Target, a bacterial DUF2442 domain-containing protein: MLISVKDVKPLKNYELLLSFDNCEMRIFDMKPYLNKGIYKELKDVTLFESVKVSFDSIEWKNHIDIDPEFLYFKSKPYLI

Starting binder, a 115-residue nanobody: QVQLVESGGGLVQAGGSLRLSCAASGFTSNDYVLYWYRQAPGKEREWVAAIDPDTGNTEYADSVKGRFTISRDNAKNTVYLQMNSLKPEDTAVYYCYVYDLRRYWGQGTQVTVSA

A model of the two together, with the target as the first chain:
């Protein structure tokens, strides 16, 4: 699946509101990954909140990124 | 040390079936999503199917829905792609792909479907 992130908003409790180029909005929960490798740095809320769209996905200020298909497949639909 | 190894490719007549395997090793957890992609000569690599081992959720490209089934053997860290009702347009090199902090691609396995 070729998919791109169009917009990202950091939410409370290490969640991300994502908008994808297929017109879906989804909630991604970062908490399960906060103990994995470089993602441990994202426990810092200021760093977590620095997230922005970069190329076809997202990136934090320290250049951590995530695959957009991973974000899509692990996220849940956002309704309303 | 992360390794993805595809197998099960070969030559098959149209209407036939093949089962591809992707053995994944060297990952520290089982929470990764595994994808199948394929690339035909002169075409861009295209997504085929994906499975999330945590939820069992699967997704398929429209071109393969109803013909291909992705599944996982939880005991072996192996993901399968059962390909039924094969068509000549399914001819491609098939790759498994995992994202776990980095992008990992297998070396690919050739599937050739003859008329």
């Amino acid at each position: 699946m070729l998919i791109s992130v169009k917009d990202v908003k950091p939410l409370k409790n290490y969640e991300l509101l994502l908008s994808f180029d297929n017109c879906e909005m989804r909630i991604f929960d970062m908490k399960p990954y906060l103990n994995k490798g470089i993602y441990k740095e994202l426990k810092d809320v200021t760093l977590f909140e620095s997230v922005k769209v970069s190329f076809d996905s997202i990136e934090w200020k320290n250049h951590i990124d995530i695959d957009p298909e991973f974000l899509y497949f692990k996220s849940k639909p956002y309704l309303i | 040390q992360v390794q993805l190894v595809e197998s099960g490719g070969g030559l098959v007549q149209a209407g036939g079936s093949l089962r591809l395997s992707c053995a994944a090793s060297g990952f520290t957890s089982n929470d990764y999503v595994l994808y199948w992609y394929r690339q035909a000569p002169g075409k861009e690599r295209e997504w085929v199917a994906a499975i999330d081992p945590d939820t069992g959720n699967t997704e398929y490209a429209d071109s393969v829905k109803g013909r291909f089934t992705i599944s996982r053997d939880n005991a072996k860290n192996t993901v399968y792609l059962q390909m039924n009702s094969l068509k000549p347009e399914d001819t491609a090199v098939y790759y498994c792909y995992v994202y776990d902090l980095r992008r990992y691609w297998g070396q690919g396995t050739q599937v050739t479907v003859s008329a």

The site combines the target's helical residues Y33, Y39, E69, F70, Y72, F73 and K74 with loop residues M1 to I3, K36 and D65 to D67. The binder's CDR1 initially reaches K36 and the stretch from E69 to K74, CDR2 gathers around F73, and CDR3 spans K36, Y39 and D65 to F70. Numbering runs sequentially along each chain, without an antibody scheme.

All structures and binding effects here come from computation rather than experiment. Each mutant is built on the best design so far and compared with it.

## Mutant 1: Y97→W

Y97→W in CDR3 ranks better and is carried forward. The tyrosine's hydrogen bond to the target's D67 disappears, and tryptophan finds no lasting partner. Nearby, the binder's L101 gains the target's Y33 and I66, while Y99 exchanges Y39 and I66 for E69. Any benefit may therefore come indirectly, through this repacking.

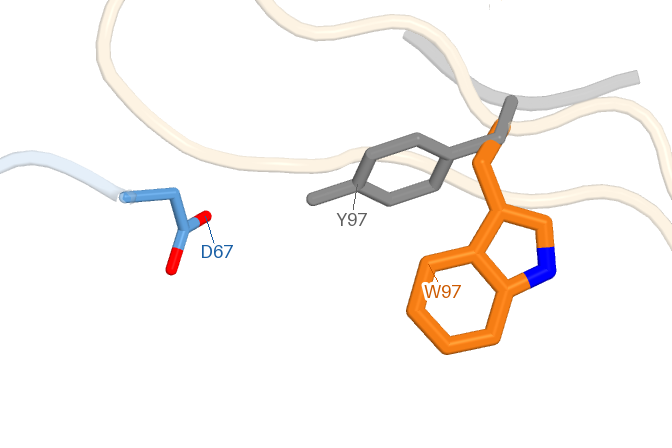
Y97→W beside D67, with the old side chain gray, the new one orange and target residues blue. Here and below, any dashes link polar atoms that lie close in one sampled model; the text goes by what most predictions agree on, which may be fewer bonds.

## Mutant 2: N30→R, P53→A, Y99→F

Combining N30→R in CDR1, P53→A in CDR2 and Y99→F in CDR3 ranks far worse. The complex cannot be modelled reliably, so there are no new contacts to read. Previously, only Y99 was well engaged, against the target's D67, E69 and F70. Removing proline could loosen CDR2, but no single substitution can be blamed.

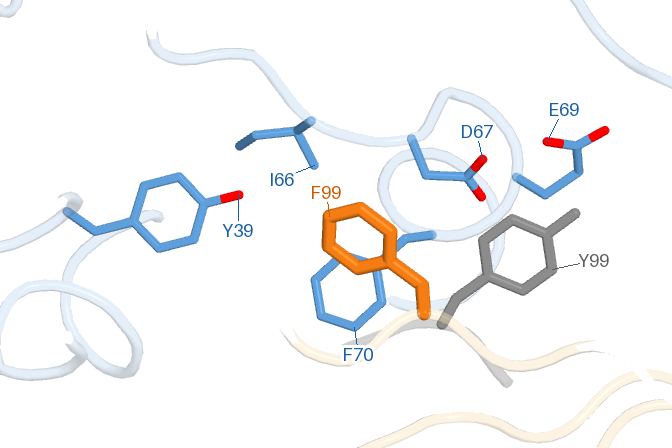
Y99→F with the target's Y39, I66, D67, E69 and F70.

## Mutant 3: N30→R, W97→Y, Y99→F

With N30→R, W97→Y and Y99→F, the design ranks better, and all three are kept. The binder shifts on the target. Y97 recovers its hydrogen bond to D67, F99 lies against I66, D67 and F70, and R30 only grazes K74. The credit cannot be divided, but R30 and F99 are evidently tolerable, suggesting that mutant 2 suffered from A53 or from combining them with W97.

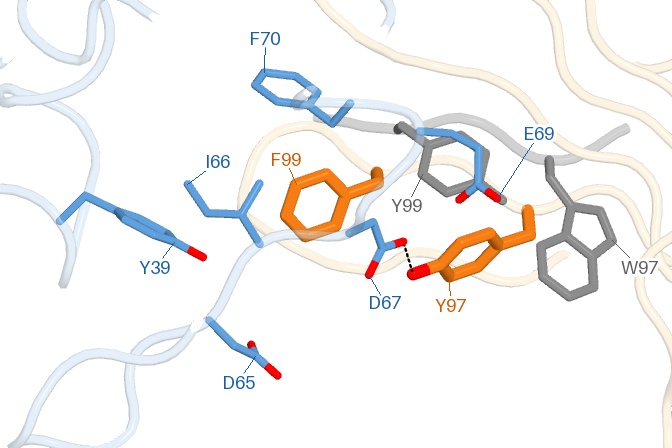
Y99→F and W97→Y with the target's Y39, D65 to D67, E69 and F70.

## Mutant 4: R102→N

R102→N in CDR3 ranks better and joins the best design so far. Neither side chain holds a contact with the target. Elsewhere, the binder's R30 gains a backbone hydrogen bond to K74 and Y97 settles against D67, while L101 loses a backbone bond to Y39. A change in loop shape or charge is plausible, though the contacts give no direct explanation.

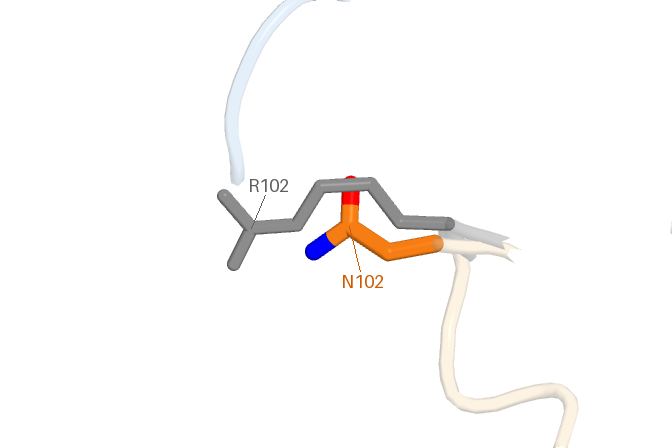
R102→N, with no target residue near enough to draw.

## Mutant 5: L101→V

Shortening this CDR3 side chain with L101→V ranks worse. Leucine touches the target's Y33, K36, Y39 and F70, whereas valine misses F70. The binder's D31 also loses its hold on Y33 and K74. Valine seems too short for this largely aromatic patch.

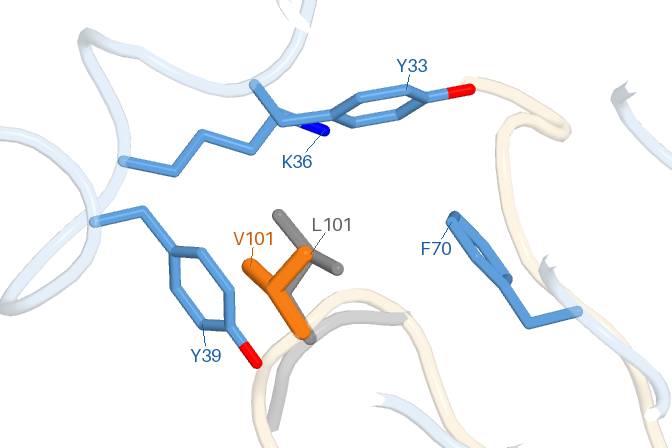
L101→V among the target's Y33, K36, Y39 and F70.

## Mutant 6: V33→Q, Y35→A, L101→Y

V33→Q and Y35→A in CDR1, together with L101→Y, rank far worse. The binder moves, glutamine gives up valine's packing against the target's E69, F70 and F73, and alanine cannot replace Y35's hydrogen bonds to D67 and E69. Y101 retains leucine's partners and adds a backbone bond to Y39. The CDR1 losses look the likelier cause, although neither is tested alone.

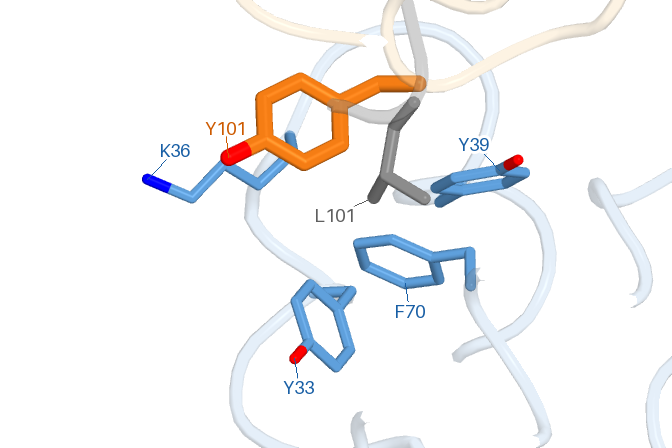
L101→Y with the target's Y33, K36, Y39 and F70.

## Mutant 7: D31→G

D31→G in CDR1 ranks worse. Aspartate provides a hydrogen bond to the target's Y33 and a salt bridge to K74, while glycine merely skims F70 and K74. The binder's D54 picks up a bridge to K74, apparently without making up the loss.

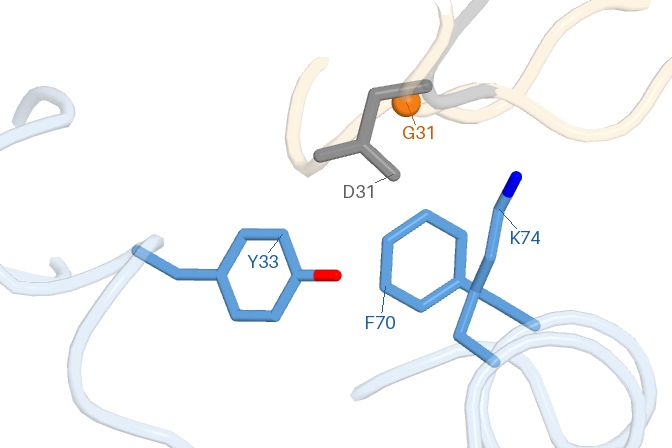
D31→G near the target's Y33, F70 and K74.

## Mutant 8: L101→I

The isomer swap L101→I also ranks worse. Isoleucine keeps the target's Y33, Y39 and F70 but loses K36. Since volume is unchanged, shape probably matters: like valine, isoleucine branches next to the backbone and reaches only part of the patch.

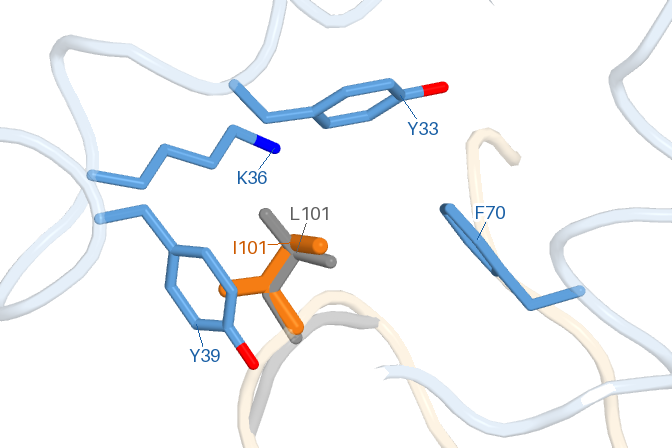
L101→I among the target's Y33, K36, Y39 and F70.

## Mutant 9: I51→Y, T58→L

The CDR2 pair I51→Y and T58→L ranks worse. Both positions stay at the margin of the target's F73, and the binder's E59 loses contact with I3. The added bulk may disturb CDR2, but the contacts say little about why.

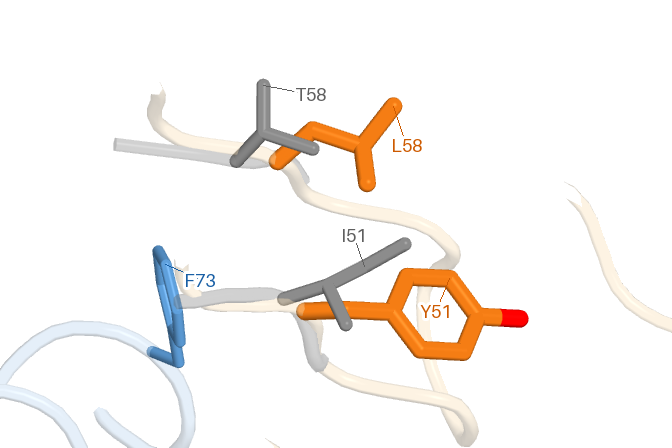
I51→Y and T58→L near the target's F73.

## Mutant 10: N57→S

N57→S in CDR2 ranks about the same and is not adopted. Serine rests against the target's F73 just as asparagine does, so this contact does not appear to need the amide.

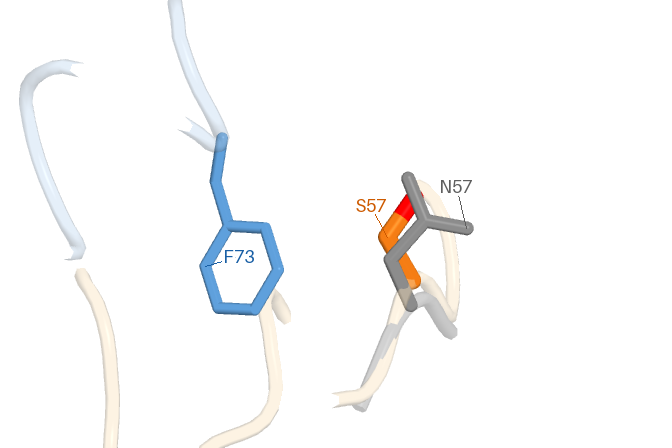
N57→S beside the target's F73.

## Mutant 11: D52→L

With D52→L in CDR2, the design ranks far worse. Leucine still touches the target's F73 but loses aspartate's packing and salt bridge with K74. In CDR1, R30 loses its bond to K74 and D31 leaves Y33. The charge pair probably helps seat both loops, a role that a hydrocarbon side chain cannot fill.

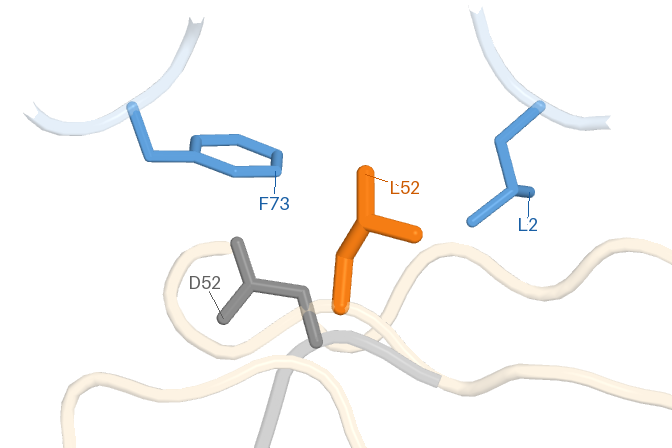
D52→L with the target's L2 and F73, the old binder overlaid on the new pose.

## Mutant 12: R30→G

R30→G leaves the ranking about level, so arginine stays. Its backbone hydrogen bond to the target's K74 is lost, as are D31's bonds to Y33 and K74, while the binder's D54 gains a salt bridge to K74. The arginine side chain seems to contribute little.

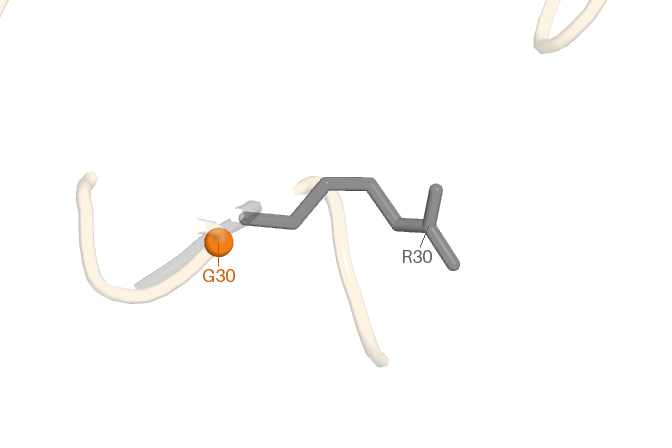
R30→G, with no target residue close enough to show.

## Mutant 13: Y32→A, I51→L

Y32→A in CDR1 with I51→L in CDR2 ranks better, giving a new best design so far. Position 32 bonds to the target's K74 through its backbone, which alanine preserves, and position 51 remains peripheral to F73. The binder's D31 trades Y33 and K74 for a salt bridge with K36, and E59 reaches M1. The gain may reflect loop adjustments, and cannot be assigned to either substitution.

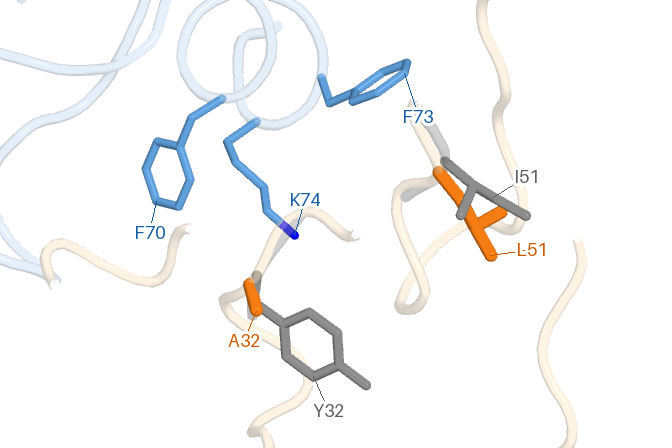
Y32→A and I51→L with the target's F70, F73 and K74.

## Mutant 14: F99→Y

Restoring the hydroxyl with F99→Y ranks worse. Tyrosine adds a hydrogen bond to the backbone of the target's D67 but loses I66. The binder's Y35 and A50 also part from E69, and E59 from I3. Accommodating the hydroxyl seems to cost more than its bond repays.

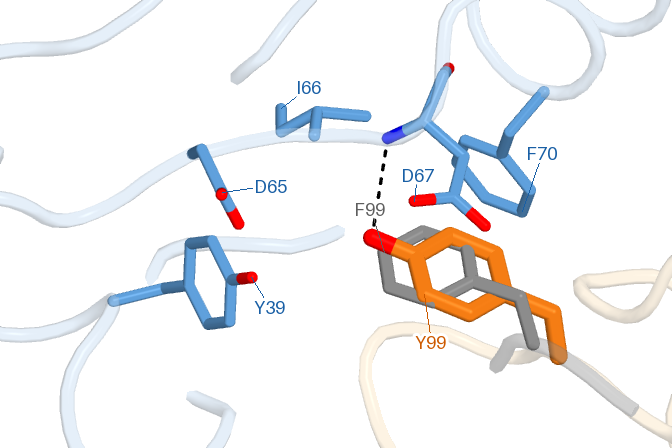
F99→Y with the target's Y39, D65 to D67 and F70.

## Mutant 15: R30→D, A32→Y, F99→Y

R30→D, A32→Y and F99→Y together rank far worse. Positions 30 and 32 keep their backbone bonds to the target's K74, while Y99 brings the same losses as before. The larger drop implicates one or both CDR1 substitutions, for reasons the contacts do not reveal.

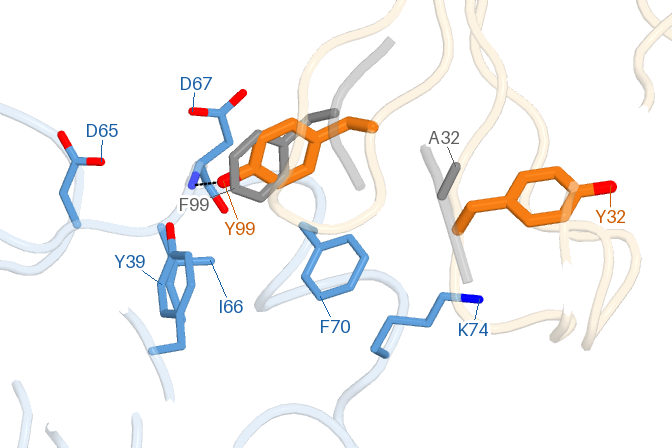
F99→Y and A32→Y with the target's Y39, D65 to D67, F70 and K74.

## Mutant 16: D54→L, Y97→R, F99→Y

Combining D54→L in CDR2 with Y97→R and F99→Y ranks far worse. R97 replaces tyrosine's hydrogen bond and packing at the target's D67 with a salt bridge, and L54 drops a faint contact with K74. Y99 keeps I66 this time, but the binder's D31 loses K36, A50 loses E69 and E59 loses I3. The new charge pair does not rescue the combination, though its own effect is unknown.

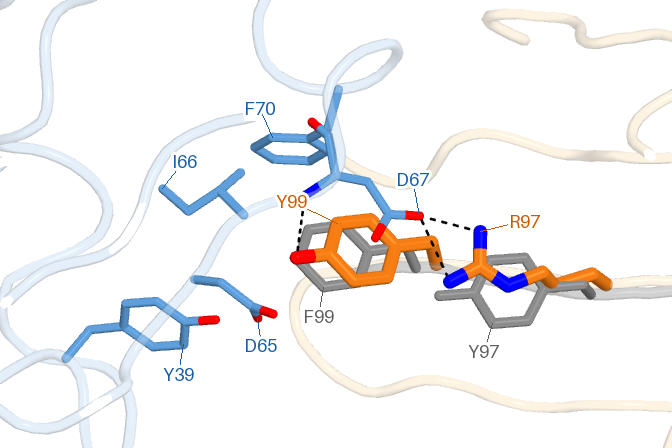
F99→Y and Y97→R with the target's Y39, D65 to D67 and F70.

## What the target favors

The best design overall is mutant 13: QVQLVESGGGLVQAGGSLRLSCAASGFTSRDAVLYWYRQAPGKEREWVAALDPDTGNTEYADSVKGRFTISRDNAKNTVYLQMNSLKPEDTAVYYCYVFDLNRYWGQGTQVTVSA

It carries N30→R, Y32→A, I51→L, Y99→F and R102→N, ranks far better than the start, and has a confidently predicted interface.

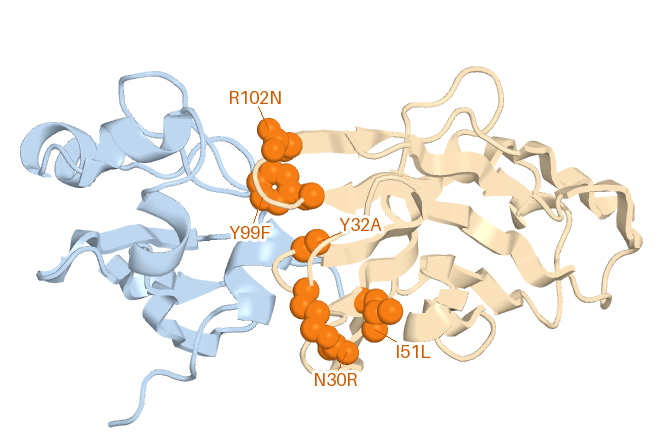
The final complex, with the target pale blue, the binder pale orange and the changed side chains as orange spheres.

The predictions favor a hydrophobic center in CDR3: phenylalanine at 99 against the target's I66, D67 and F70, and leucine at 101 spanning Y33, K36, Y39 and F70. They also favor acidic side chains facing the target's lysines, especially D52 at K74, along with D31 at K36.

Around these, the modelled binder covers the target's F73 with V33, A50, N57 and E59, and meets its N-terminus with W47, E59 and Y60. Y35 bonds to the target's E69, Y97 to D67, and R103 to D65 and D67, although tryptophan at 97 also serves in one background. Positions 30 and 32 bond through their backbones, and glycine at 30 or serine at 57 is tolerated.

The changes to avoid, by these predictions, are removing the acid at 31 or 52, adding a hydroxyl at 99, and placing valine or isoleucine at 101. Replacing V33 and Y35, or enlarging 51 and 58, also looks unfavorable, though that evidence comes only from combined substitutions.